Client: Which surface of the target, an isoprenyl synthetase from Bacteroidota, does my 92-residue minibinder cover?
Target: MHSFDELLEYFENNLKKQKFLHEPEELYAPISYTLELGGKRIRPVLTLMACDIFGGNIENALPQAIAIEMFHNFTLIHDDIMDNAPIRRGRQTVYKKWSSNIAILSGDTLFAYAYQFAQNADKEIVKDILSVFNKTAIEVCEGQHYDLNFET
Starting binder: SKDKRRRRRRKKTNKKIEKLVLKIIKVMHRKFGMDKEIRKKAMKYLRKLMKKAFKIDFRDDDDDDDEKKARKKIEDLVEEFIEMVEEEKKKQ

Here is the predicted structure of the unmutated complex.
């Protein structure tokens, strides 16, 4: 079984391979910026750890770990727009560094990329994987709407 | 205050993502080779571990020194989980 640090290094090395060097650069640079900010990566590492402990091959869980981390970061980009937040973890938010419109579009794009990774699963389970991601996405949106109404 | 409402909203979203992680693991573990009874016990423990880990993570987002302590606490929880699973395997 792998240690926490070994799984973290494995995840970081594979996340870095996801180059967002596509046109238009202004859309994709914020995605790279967000993913490079780091963090503890608890969500993807715990996903890999569970696979390892349950006797699976971590290579088969890596797309799901990446998808979860991309989904998490998508929610952070959009939260910062909704909160008019200029700073996150000591650095400018995408919203402040670029613009609200770019942050909306970059967040939407990162959300779509999360699903491209989520769909990389065994055909026997891929529908269930996507169903879980879809339900979570809907619940997040519903929860944000309710909280927005209570602010007004 | 607005800061309290923002933190509360973020906490709710984080809980939904925590549930996402658990549900994904539940779907994937159908493909893993672990014994069914060990899987049930391990999954129950994993839920408790993840609740603790995510609570630690959410509290410590703002401080580098606290981040190292939070990381250490989460690593200790992971080691306890590994030991529990290995112990259950030996019972078979």
């Amino acid at each position: 079984m792998h240690s926490f640090d070994e799984l973290l290094e494995y995840f970081e090395n594979n996340l870095k391979k996801q180059k967002f060097l596509h046109e238009p650069e202004e859309l994709y640079a914020p995605i790279s910026y967000t993913l490079e900010l780091g963090g503890k990566r608890i969500r993807p590492v715990l996903t890999l750890m569970a696979c390892d402990i349950f006797g699976g091959n971590i290579e088969n869980a890596l797309p799901q770990a990446i998808a979860i981390e991309m989904f998490h970061n998508f929610t952070l980009i959009h939260d910062d727009i909704m909160d008019n937040a200029p700073i996150r973890r000591g650095r400018q938010t995408v919203y402040k560094k670029w613009s609200s419109n770019i942050a909306i579009l970059s967040g939407d794009t990162l959300f779509a990329y999360a699903y491209q990774f989520a769909q990389n699963a065994d055909k026997e389970i891929v529908k269930d994987i996507l169903s879980v991601f879809n339900k979570t996405a809907i619940e997040v949106c519903e929860g944000q709407h309710y909280d927005l109404n209570f602010e007004t | 205050s607005k800061d309290k409402r923002r933190r509360r909203r973020r906490k709710k979203t984080n809980k939904k993502i925590e549930k996402l992680v658990l549900k994904i693991i539940k779907v994937m573990h159908r493909k893993f080779g672990m014994d069914k009874e060990i899987r049930k016990k391990a999954m129950k423990y994993l839920r408790k571990l993840m609740k603790k880990a995510f609570k630690i993570d959410f509290r410590d987002d703002d401080d580098d020194d606290d981040e190292k302590k939070a990381r250490k606490k989460i690593e200790d929880l992971v080691e306890e989980f590994i030991e529990m699973v290995e112990e259950e395997k030996k019972k078979q």

Consultant: A mostly helical one. The binder's first helix runs from an acidic patch around target D79 and D83 across hydrophobic I68, V132 and F133, while its other helices cover target F4, L46, I53 and F54. All structures and binding changes here are predicted by a computational model, not measured. Each mutant is compared with the parent sequence, the best binder so far.

Client: Binder F32, in a loop, rests against target C51, F54 and G56. What does F32Y do?

Consultant: Computed binding is essentially unchanged, so F32 stays. Tyrosine keeps the same neighbours, and its hydroxyl apparently adds little.

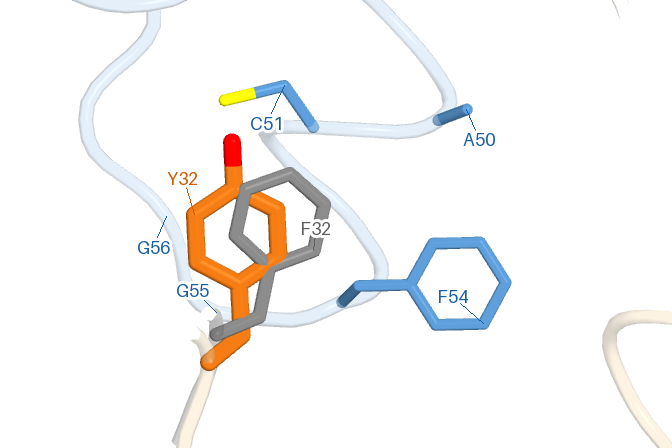
F32Y near target C51, F54 and G56, with the old side chain gray, the new one orange and target residues blue. Here and below, any dashes link polar atoms that lie close in one sampled model; the description keeps to bonds found in a majority of the models.

Client: And E18M? That glutamate in the first helix has no lasting contact with the target.

Consultant: Computed binding goes up, and this mutant becomes the parent sequence. Methionine lies against target R43, probably using the nonpolar stretch of the arginine side chain, though nearby packing also shifts.

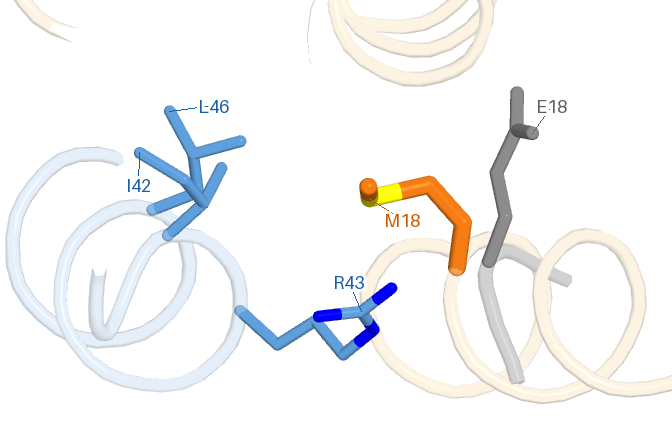
E18M beside target I42, R43 and L46.

Client: Binder I25, on the same helix, nestles against target T47, A50 and F54. How does I25W fare?

Consultant: It is far less likely to bind, by the model. Tryptophan touches target A50, C51 and F54 but leaves T47, and binder M34 loses its backbone hydrogen bond to target F54. The large ring probably crowds a snug site.

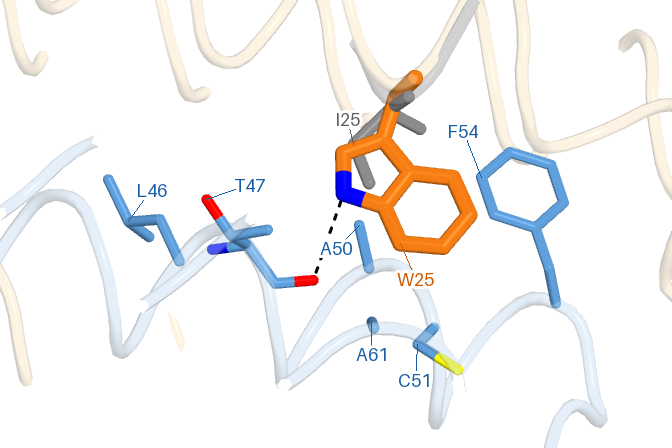
I25W among target T47, A50, C51 and F54.

Client: What about V78M, where the third helix meets target M49?

Consultant: Computed binding holds level. Methionine additionally reaches target F4, but with no evident benefit, so valine remains.

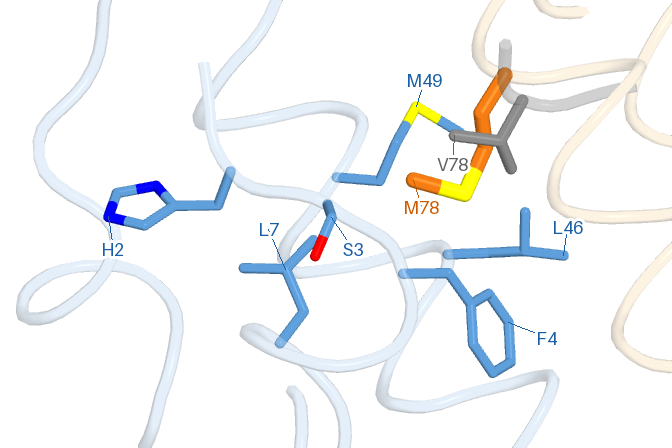
V78M near target F4 and M49.

Client: In the second helix, binder L46 contacts target A50 and F54. What happens with L46Q?

Consultant: Computed binding goes down sharply. Glutamine only grazes target A50, and binder I25 also loses target F54. A polar amide likely suits this hydrophobic cluster poorly.

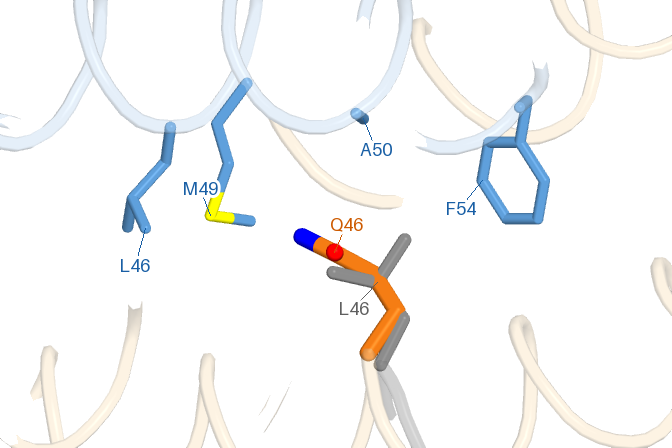
Binder L46Q near target L46, M49, A50 and F54.

Client: Back to the binder ring lying on target C51, F54 and G56: what about F32T?

Consultant: The mutation is computed to be neutral and is not kept. Threonine trades the ring's packing for a hydrogen bond to the backbone of target F54, which may compensate. An aromatic residue seems optional here.

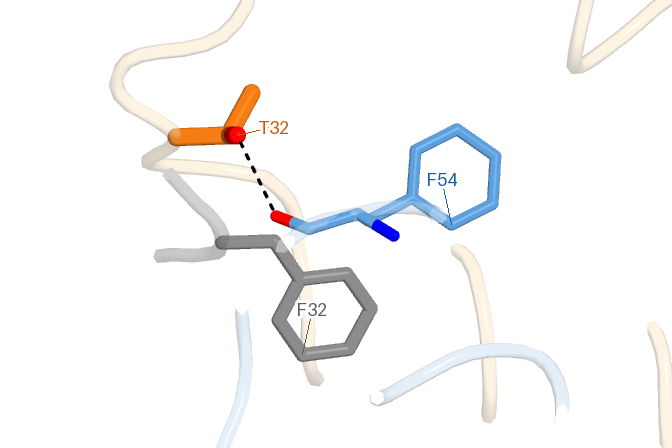
F32T near target F54, with the old binder superimposed on the new pose.

Client: Binder E86, late in the third helix, leans on target M1. Does E86V matter?

Consultant: Not appreciably, by the model. Valine scarcely reaches target M1, suggesting this peripheral contact contributes little.

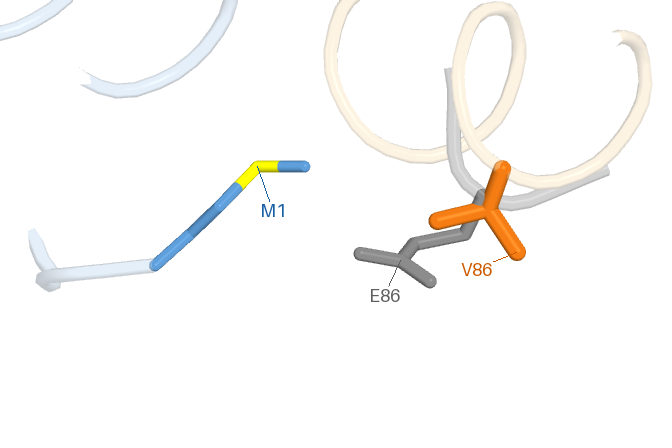
E86V beside target M1.

Client: Binder K23 touches target V132 and forms a salt bridge with target E139. How about K23F?

Consultant: Computed binding stays about the same, so lysine remains. Phenylalanine keeps the contact with target V132 but cannot form the salt bridge, which therefore looks dispensable.

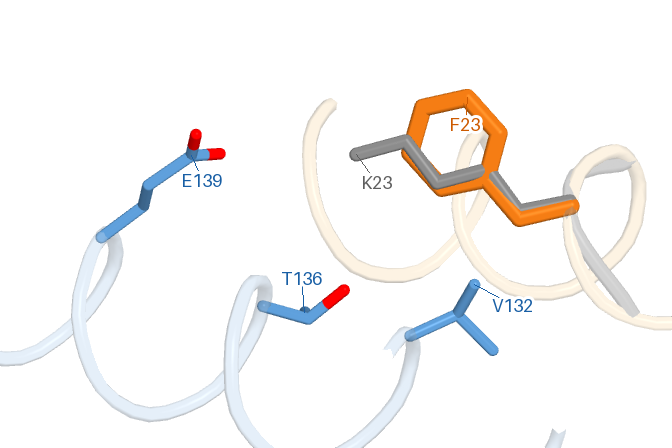
K23F near target V132, T136 and E139.

Client: What does A70L do? That third-helix alanine sits against target K40.

Consultant: It is computed to be unfavorable. Leucine still touches target K40, but binder D57 loses both its packing and its salt bridge with that lysine. The extra bulk may disrupt the pairing.

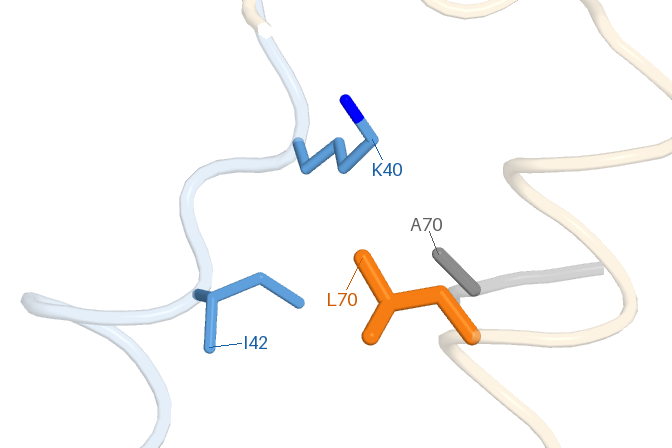
A70L beside target K40 and I42.

Client: And V78I, at the valine touching target M49?

Consultant: Computed binding hardly moves, and the parent sequence stands. Isoleucine also reaches target F4 and L46, yet as with methionine, broader contact brings no clear gain.

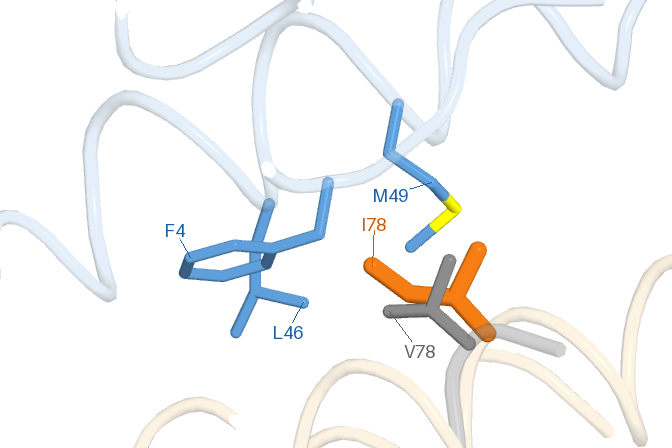
V78I among target F4, L46 and M49.

Client: Binder R5, early in the first helix, just brushes target F150 and E151. What comes of R5W?

Consultant: The mutant is about as likely to bind, by the model, and is set aside. Tryptophan settles against both residues, but perhaps this edge is too exposed for that to help.

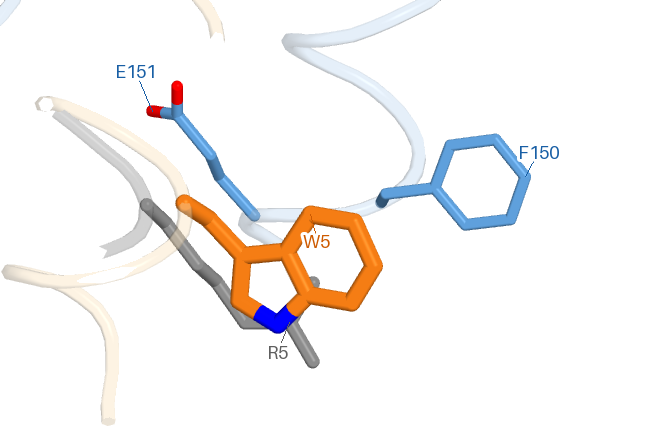
R5W beside target F150 and E151.

Client: How does E86I do in place of the glutamate on target M1?

Consultant: It too is computed to be neutral. Like valine, isoleucine only skims target M1, again pointing to a tolerant position.

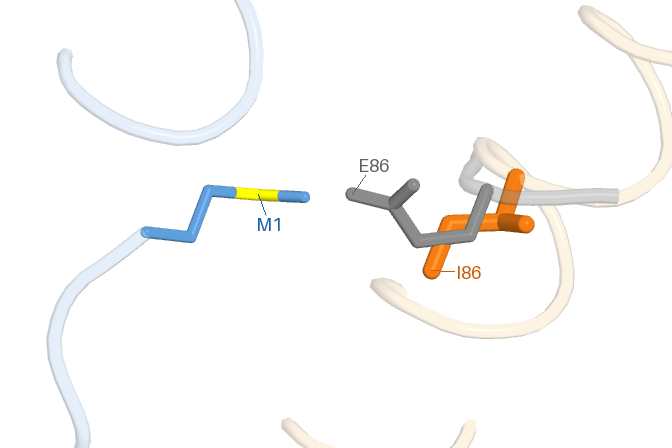
E86I near target M1.

Client: Binder R39, in the second helix, lies against target F54. What about R39P?

Consultant: The mutant is less likely to bind, by the model. Proline makes no stable target contact, and binder F32 also comes off target F54. Lacking a backbone NH, proline may also distort the helix, so the lost contact need not be the whole cause.

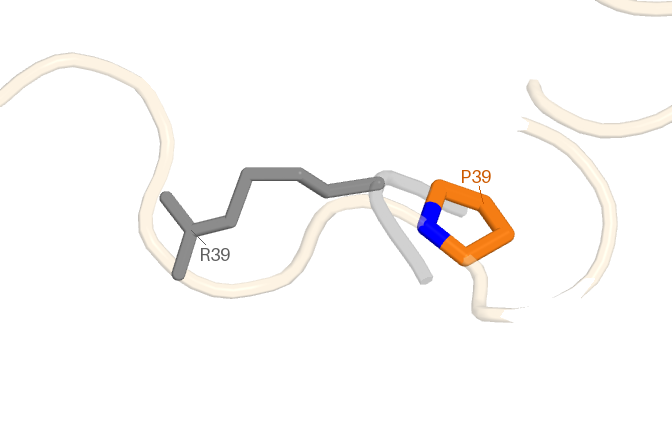
R39P, with the old binder superimposed on the new pose and no target residue near enough to draw.

Client: Binder I17, midway along the first helix, touches target R43, F71 and H72. What is predicted for I17T?

Consultant: This mutation is computed to be favorable and joins E18M in the parent sequence. Threonine keeps those contacts and adds hydrogen bonds to target R43 and H72. Its methyl group can still pack, while its hydroxyl likely satisfies polar groups that isoleucine could only cover.

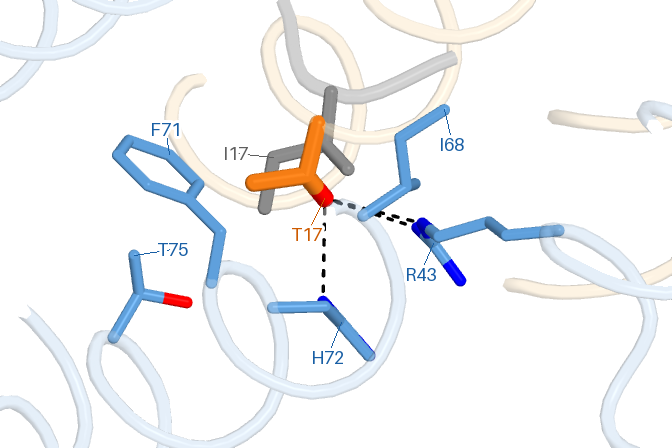
I17T among target R43, F71 and H72.

Client: On this new parent sequence, binder V78 still rests on target M49. What does V78I do now?

Consultant: Again, computed binding is flat, so valine stays. Isoleucine adds contact with target L46, but the site seems indifferent among the hydrophobic side chains tried.

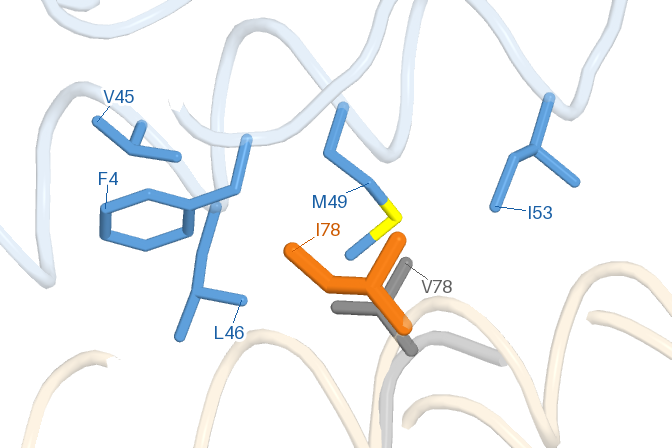
V78I near target L46, M49 and I53.

Client: Binder G33, in the loop, makes a backbone hydrogen bond to target F54. And G33Y?

Consultant: There is no real change in computed binding, and glycine is retained. Tyrosine only lightly touches target F54 and G55, and the backbone bonds from binder positions 33 and 34 disappear. The contacts don't explain why that costs so little.

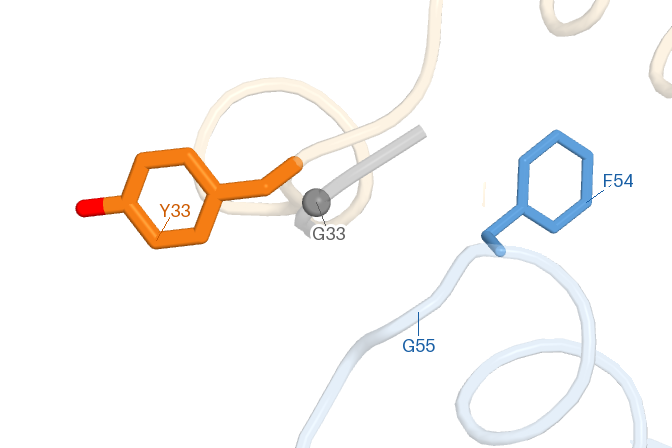
G33Y beside target F54 and G55.

Client: Which design comes out best overall?

Consultant: The one carrying E18M and I17T, which is more likely to bind than the starting binder, by the model.
Final binder: SKDKRRRRRRKKTNKKTMKLVLKIIKVMHRKFGMDKEIRKKAMKYLRKLMKKAFKIDFRDDDDDDDEKKARKKIEDLVEEFIEMVEEEKKKQ

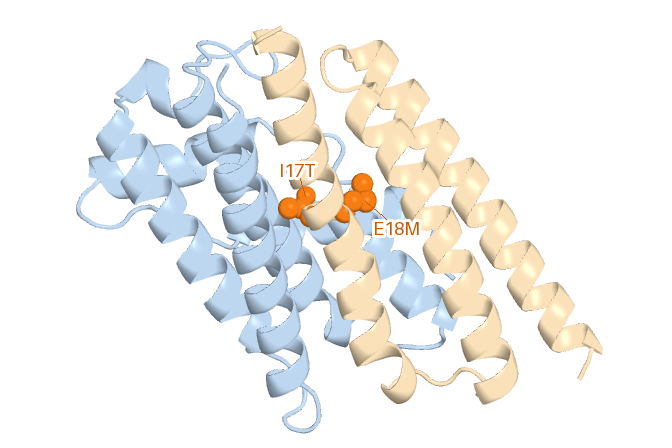
The final complex, with the target pale blue, the binder pale orange and the side chains changed by I17T and E18M as orange spheres.

Client: So what does this target want from a binder?

Consultant: Around target R43 and H72, the predictions favor a small hydrogen-bonding side chain at binder position 17, with methionine at 18 lying along the arginine. Around target A50 and F54, they favor medium-sized aliphatic residues, isoleucine at binder 25 and leucine at 46, with arginine kept at 39. Near target K40, they favor alanine at binder 70, apparently leaving room for the salt bridge from binder D57.

Binder L20, V21 and I24 also cover the hydrophobic surface around target I68, and binder R6, R9 and R10 pair with the acidic patch, though no mutant tests them. Binder positions 5, 23, 32, 33, 78 and 86 tolerate the substitutions tried, with no predicted gain. The predictions argue against a bulky ring at binder 25, a polar amide at 46, proline at 39 and added bulk at 70.